The target is an isochorismatase family protein from an Alphaproteobacteria bacterium. The site in question is built from helices and loops, with a little strand, and mixes aromatic and other greasy side chains with charged ones.

The target's sequence is: MPSLQHHALLINDSQRWRVDPTFDDPAYMSWTTEGGMMKPNGTEQTRAVAERIRDMADKYRDLGVPVFIICYAFDDEDHTNANGGLYMVEYKPERGDIMVRKEEMSPFLHSDVGGKNIDTVLRQRGIKTLSVAGFHASLCITDLTLDALDKKYEVRLLEDCIGENDPHPEFAVPRALEHLEKNGALRVTSIEDLVHLHNLREQESVPVFDY

We begin from a three-helix minibinder of 77 residues: MDELEQVLERLERAPPSSSPDEDLEIKREFYRAARRVGRRANRAHRARHGGRPLSRAARFRVVEDRFFRFMRLFHGR

Here is the predicted structure of the unmutated complex.
Amino acid sequence: MPSLQHHALLINDSQRWRVDPTFDDPAYMSWTTEGGMMKPNGTEQTRAVAERIRDMADKYRDLGVPVFIICYAFDDEDHTNANGGLYMVEYKPERGDIMVRKEEMSPFLHSDVGGKNIDTVLRQRGIKTLSVAGFHASLCITDLTLDALDKKYEVRLLEDCIGENDPHPEFAVPRALEHLEKNGALRVTSIEDLVHLHNLREQESVPVFDY
Amino acid sequence: MDELEQVLERLERAPPSSSPDEDLEIKREFYRAARRVGRRANRAHRARHGGRPLSRAARFRVVEDRFFRFMRLFHGR
């Protein structure tokens, strides 16, 4: 029987350097610019998506769904930790959020959650279904999703909460999600996902009758 | 030949009209290889400097020439 307790929200790379188009530290420039010119990794689109993620994540927390905040490894310069992305610093993770540090595009390949890989922590919590948000659709989100599917998680891609710093995100994001859908991921809006989770919660509030 | 050079050589050999799904896979493969190369460089640096990591800028410089070669080849397809 599907249960709200089997669900987690994964927010990948919602860090200042991914979502703030004014963050111009050369160490965090994008590799996607034609002609070899480096540009800030953040765009107006990724900023707007990050704000939507922030607002949406509160609704998941209200449902008691664990929220995993996935970030690249912290540097000694503390850019990732102290100013880890406008989203994390200014909209700080809530108490109870699970912080995930990674050094690979996929946290399933490498991550640290109190000395454990994210997969171990998810399994210890009985998580079977992952709602996925974050950046970038064609890179880390793709590798994360393919690894999760390979490990037999159900993946629900939150299409309105996934971004890409491509000049044309209106084409780049749906294209990446279509590829993942062909590989077995489900595509939903955050509203559709929340309605689904609310329905699961109501089922759990109704007494189960033995027959 | 390291994994970045392998990706570059494969991209140079690929037909200019490869499918969009193949292009996305090549892009991800390059990024994964770049991360591995940067991570190896960082481990070597930490071993020599009392655990201090390379800055992100220094890690990028490790792969910079191959990154710009990749960008020219990938966007020329």

Nothing here is measured: the structures are computed, and a prediction of the interface decides each outcome. Every step makes substitutions in the template, the best binder so far, and is compared with it. The starting template has no reliably predicted position on the target.

What happens with R39P+R56L? The variant is predicted to bind worse. Arginines in the binder's second and third helices lose their charge, and proline may disturb helix 2, but neither design docks convincingly, so contacts cannot tell us the cause.

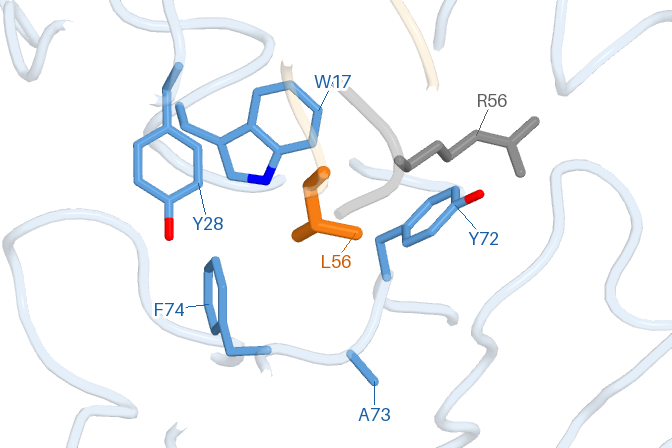
R56L near the target's Trp17, Tyr28 and Phe74, with the old binder laid onto the new pose; the old side chain is gray, the new one orange and target residues blue. Throughout, dashed lines are the polar contacts of just the one model drawn; the text goes by what most predictions agree on, which may be fewer bonds.

How about D21I+R28Q, both in helix 2? Computed binding goes down. An acid becomes greasy and a base becomes neutral, with the binder's placement still uncertain.

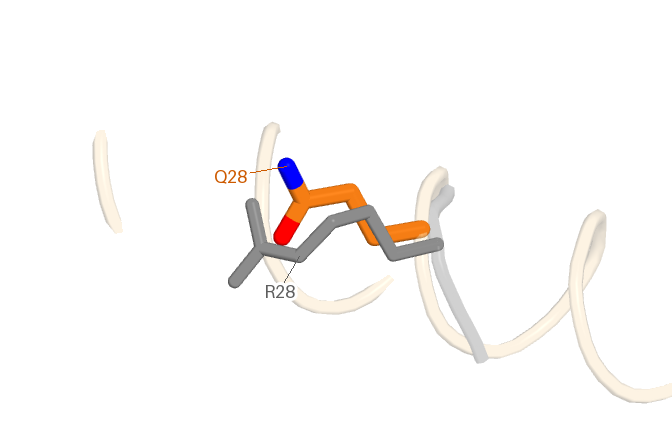
R28Q, with the old binder laid onto the new pose and no target residue near enough to draw.

What do the rings of L24H+R32Y do to that helix? They make a poorer predicted binder. Histidine is more polar than leucine and tyrosine lacks arginine's charge, though we have no dependable interface in which to judge either.

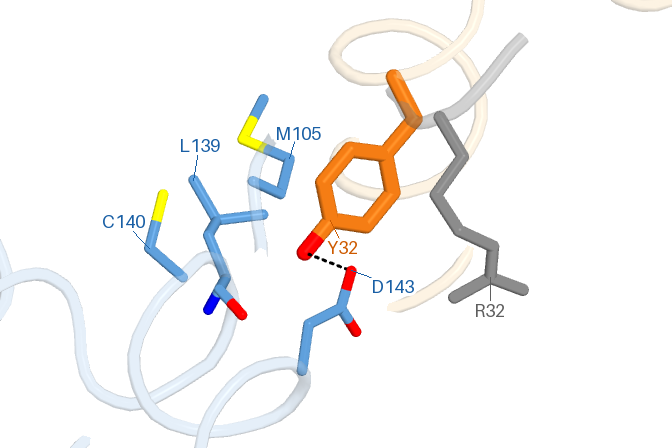
R32Y with the target's Met105, Leu139 and Asp143.

And L24S+Y31F? This pair is disfavored by the calculation. In helix 2, position 24 gives up most of its hydrophobic bulk and position 31 its hydroxyl; the docking stays unresolved.

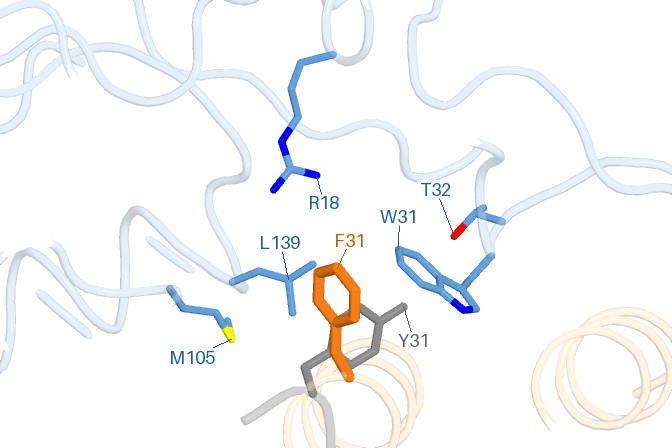
Y31F with the target's Trp31, Met105 and Leu139.

What if the pair is R28K+Y31F? It is less likely to bind, by the model. Lysine keeps the charge but lacks arginine's broad hydrogen-bonding tip. Y31F has not been tried alone, so we cannot assign it the blame.

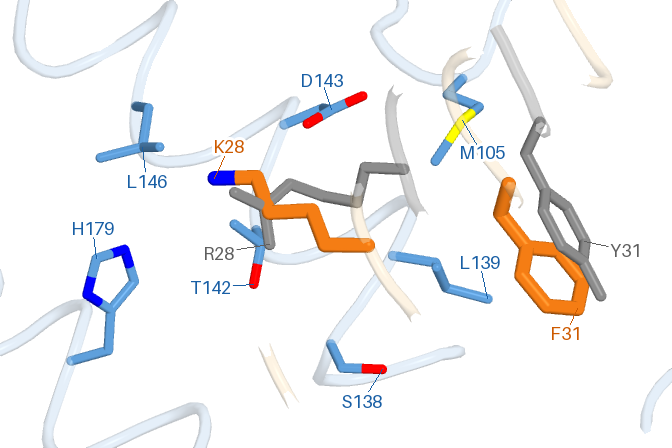
R28K+Y31F with the target's Met105, Leu139, Thr142 and Asp143.

Does L4M+F67L make a difference? Computed binding stays about level. These hydrophobic exchanges in helices 1 and 3 leave the binder without a settled position.

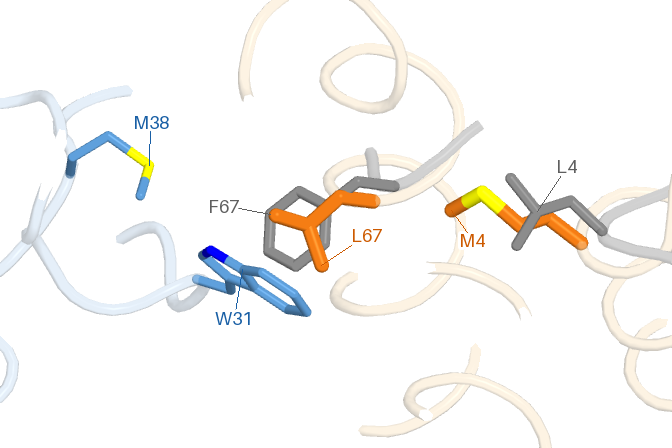
L4M+F67L with the target's Trp31 and Met38.

What about L24I+F30M in helix 2? The prediction is much the same. Both positions remain greasy, and no trustworthy pose appears.

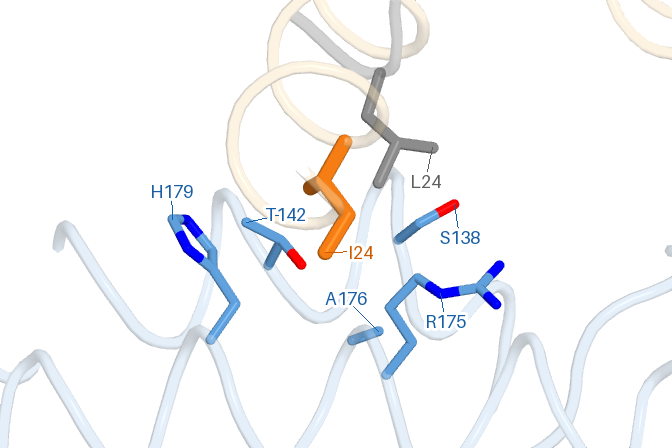
L24I with the target's Ser138, Thr142 and His179.

How does helix 2 take R28G+R35A? The calculation is largely indifferent. Two long, charged side chains vanish, but a tie between poorly docked designs says little about their worth. Our template is still the starting sequence.

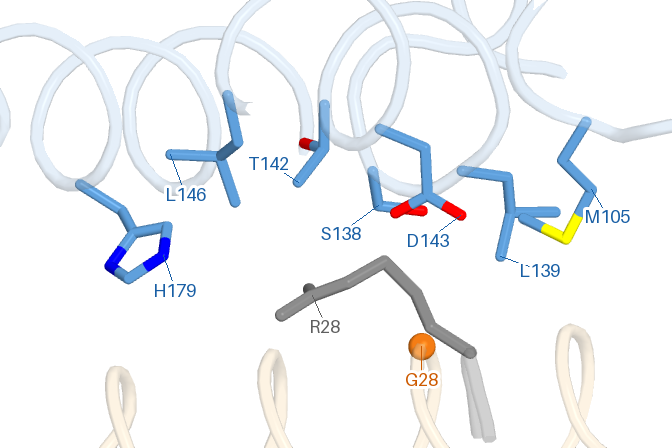
R28G with the target's Met105, Leu139 and Asp143.

What follows from F68R+H75Y in helix 3? The variant is predicted to bind far better, and it becomes the template. Now there is an interface to read. The binder's Arg68 lies against the target's Trp31, while its Tyr75 rests on the target's Asp166 and Pro167 and hydrogen bonds to that aspartate. Tyrosine reaches farther than histidine, offering a hydroxyl for the acid and a broad ring for the proline, and arginine can lie along an aromatic face. Either or both may be anchoring the helix.

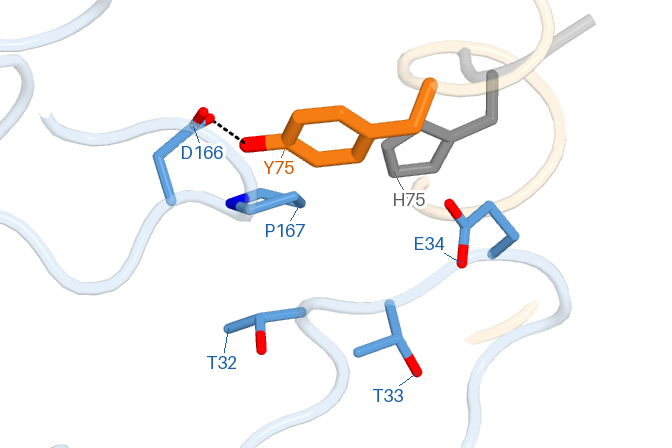
H75Y with the target's Thr33, Asp166 and Pro167.

Where does R32H+R72L take us? Computed binding hardly moves, and the template stays. In helix 2, Arg32 forms a salt bridge with the target's Asp143; histidine instead hydrogen bonds to it and also touches the target's Met105. In helix 3, Leu72 meets the target's Gly35, where arginine has no lasting partner. The binder's Arg28, however, loses its packing on the target's Met105 and Ser138, so gains and losses may cancel.

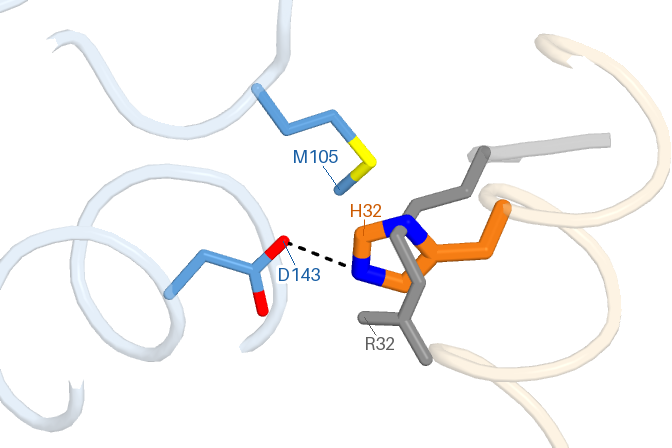
R32H with the target's Met105 and Asp143.

What of Y31F+F67M? This is a better predicted binder, and we carry both substitutions forward. Position 31 still packs against the target's Leu139, and position 67 against the target's Trp31. Dropping a hydroxyl may suit the leucine, and flexible methionine may fit the tryptophan more comfortably. Elsewhere the binder's Asn42 gains a hydrogen bond to the target's Asp75, Arg46 a salt bridge to the target's Asp76, and Arg32 contact with the target's Met105, while the binder's Met71 leaves the tryptophan. Notice that Y31F also appears in two disfavored pairs: its partner or the background evidently matters.

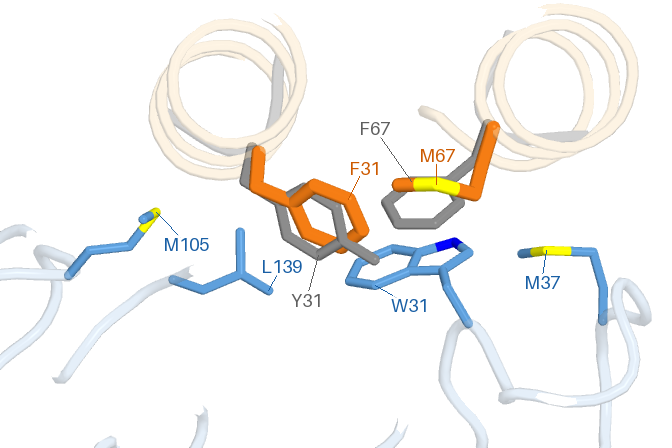
Y31F+F67M with the target's Trp31, Met105 and Leu139.

How does R32A+F60K compare? It is about as likely to bind, by the model, and is not kept. Alanine gives up the salt bridge to the target's Asp143 and only grazes Met105. In helix 3, Lys60 packs on the target's Trp31 as phenylalanine does, also touches Ala27, and hydrogen bonds to the target backbone at Pro26 and Met29. A long carbon chain with a charged tip can serve both ring and backbone, perhaps making up for the lost bridge.

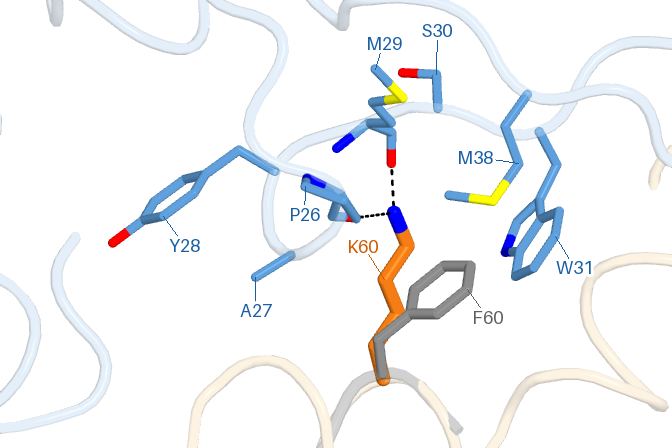
F60K with the target's Pro26, Ala27, Met29 and Trp31.

What does K27Q+F60P do? Computed binding goes down sharply, and the pose is no longer reliable. In the template, Lys27 of helix 2 bridges to the target's Glu164 and Asp166, hydrogen bonds to Ser138 and packs against Leu139. Neutral glutamine cannot make those salt bridges. Proline, meanwhile, removes the ring that meets the target's Trp31 and may distort helix 3. Either loss could be enough.

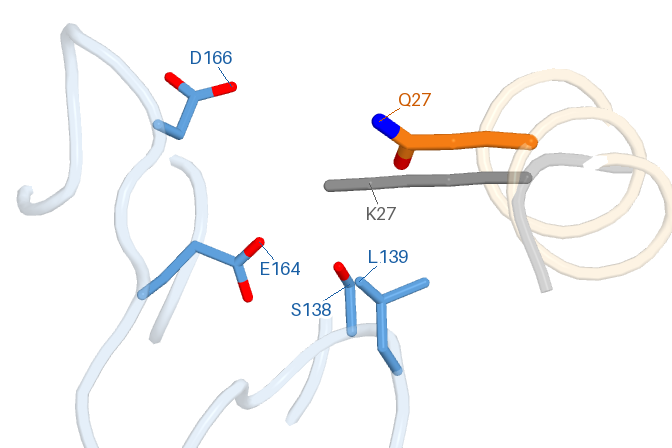
K27Q with the target's Ser138, Leu139, Glu164 and Asp166.

And S17D+F60W? The pair is favored by the calculation and becomes the template. Position 17, in a binder loop, has no consistent contact with the target before or after. Position 60 stays on the target's Trp31, now with a larger ring that plausibly buries more surface. Yet the binder's Arg28 loses the target's Ser138, and Arg46 its bridge to Asp76. The contacts do not clearly explain the gain, and an indirect effect of Asp17 remains possible.

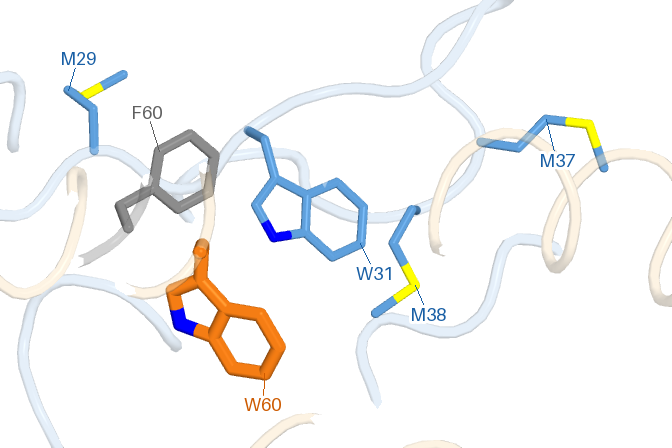
F60W with the target's Met29, Trp31 and Met38.

How do the aromatics of R46F+R59W fare? The variant is predicted to bind worse. Arg46 in helix 2 pairs with the target's Asp75, whereas phenylalanine merely brushes Asp76. Arg59 in helix 3 packs against the target's Phe74, whereas tryptophan finds no stable partner. The binder shifts, picking up some contacts but losing those from its Asn42 to the target's Asp75 and from its Arg56 to the target's Trp17. This patch seems to suit long, charged side chains.

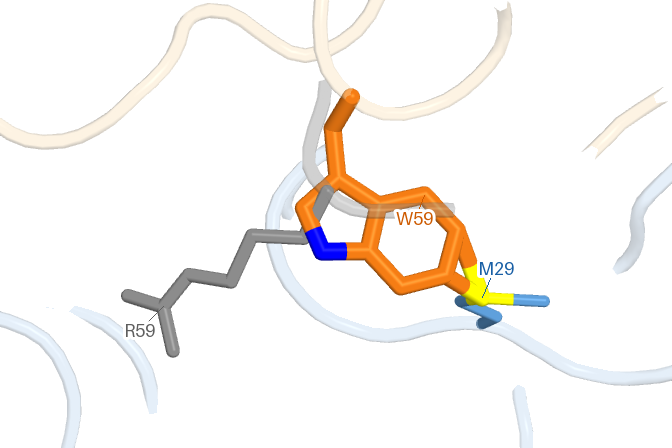
R59W near the target's Met29, with the old binder laid onto the new pose.

What about R32Q+R59L? This is a poorer predicted binder. Gln32 keeps contact with the target's Met105, but the salt bridge to Asp143 becomes a hydrogen bond. Leu59 fails to hold the target's Phe74. Again the pose moves, and the binder's Asn42 and Arg56 lose the same partners. Since histidine and alanine at 32 appear in neutral pairs, and both replacements of Arg59 accompany this shift, position 59 is the likelier cause, though it is never changed alone.

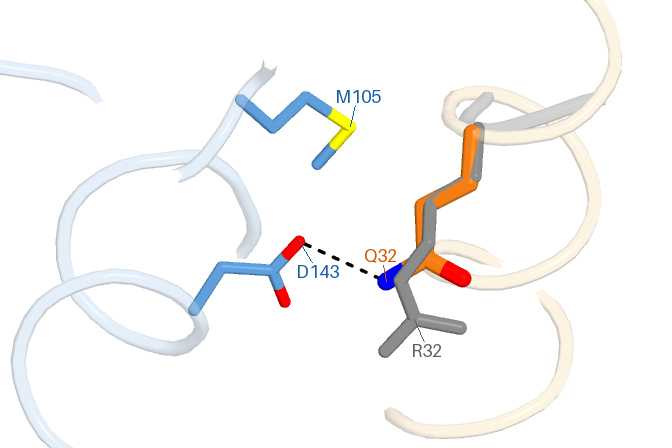
R32Q with the target's Met105 and Asp143.

What comes of L24K+R46Q in helix 2? It is far less likely to bind, by the model, and the docking becomes uncertain. The template's Leu24 sits against the target's Ser138 and His179, and lysine would bring a charge into that packed spot, near the target's Arg175. Glutamine at 46 forfeits the salt bridge to the target's Asp75. Both could contribute.

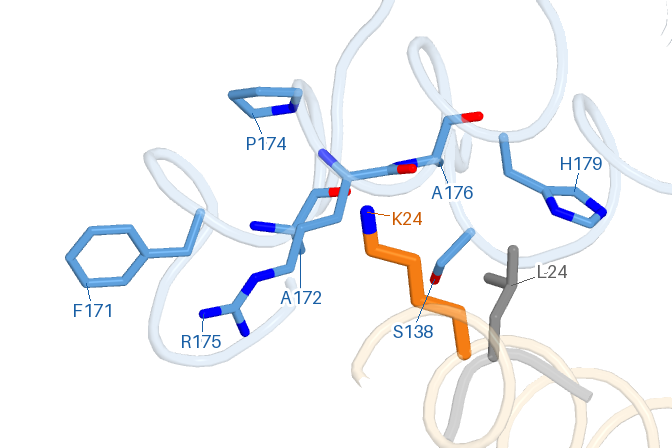
L24K near the target's Ser138, Arg175 and His179, with the variant laid onto the template's pose.

The best design overall therefore carries S17D+Y31F+F60W+F67M+F68R+H75Y. It has a confidently modelled interface and is predicted to bind far better than the start.

Its sequence is: MDELEQVLERLERAPPDSSPDEDLEIKREFFRAARRVGRRANRAHRARHGGRPLSRAARWRVVEDRMRRFMRLFYGR

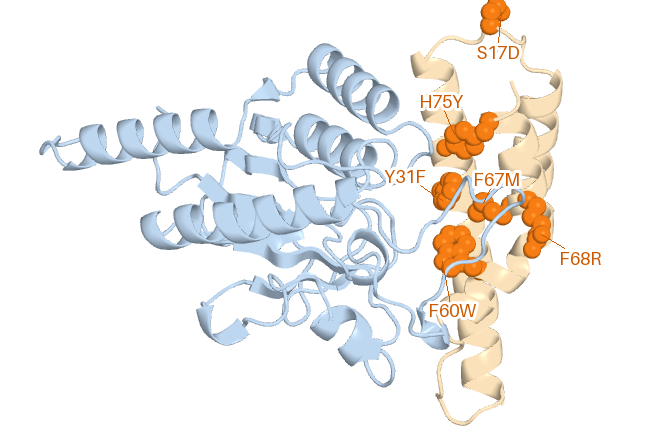
The whole final complex, with the target pale blue, the binder pale orange and side chains that differ from the start as orange spheres.

So what does this target want? Remembering that every substitution is judged in a pair, the predictions favor an interface carried by helices 2 and 3. On helix 2, they favor hydrophobic side chains at 24, against the target's Ser138 and His179, and at 31, against Leu139. Around these, positive charges meet the target's acids: Lys27 with Glu164 and Asp166, Arg28 and the more tolerant Arg32 with Asp143, Arg39 with Glu104, and Arg46 with Asp75. The binder's Asp21 supplies the opposite charge for the target's Lys182.

On helix 3, they favor Trp60 and Met67 against the target's Trp31, Arg59 against Phe74, and Tyr75 on Asp166 and Pro167. Arg68 belongs to the pair that settles the pose, although it holds no steady contact in the final complex. What the predictions suggest avoiding is proline in these helices, polar or charged side chains at 24, loss of the positive charge at 27 or 46, and hydrophobic replacements for Arg59.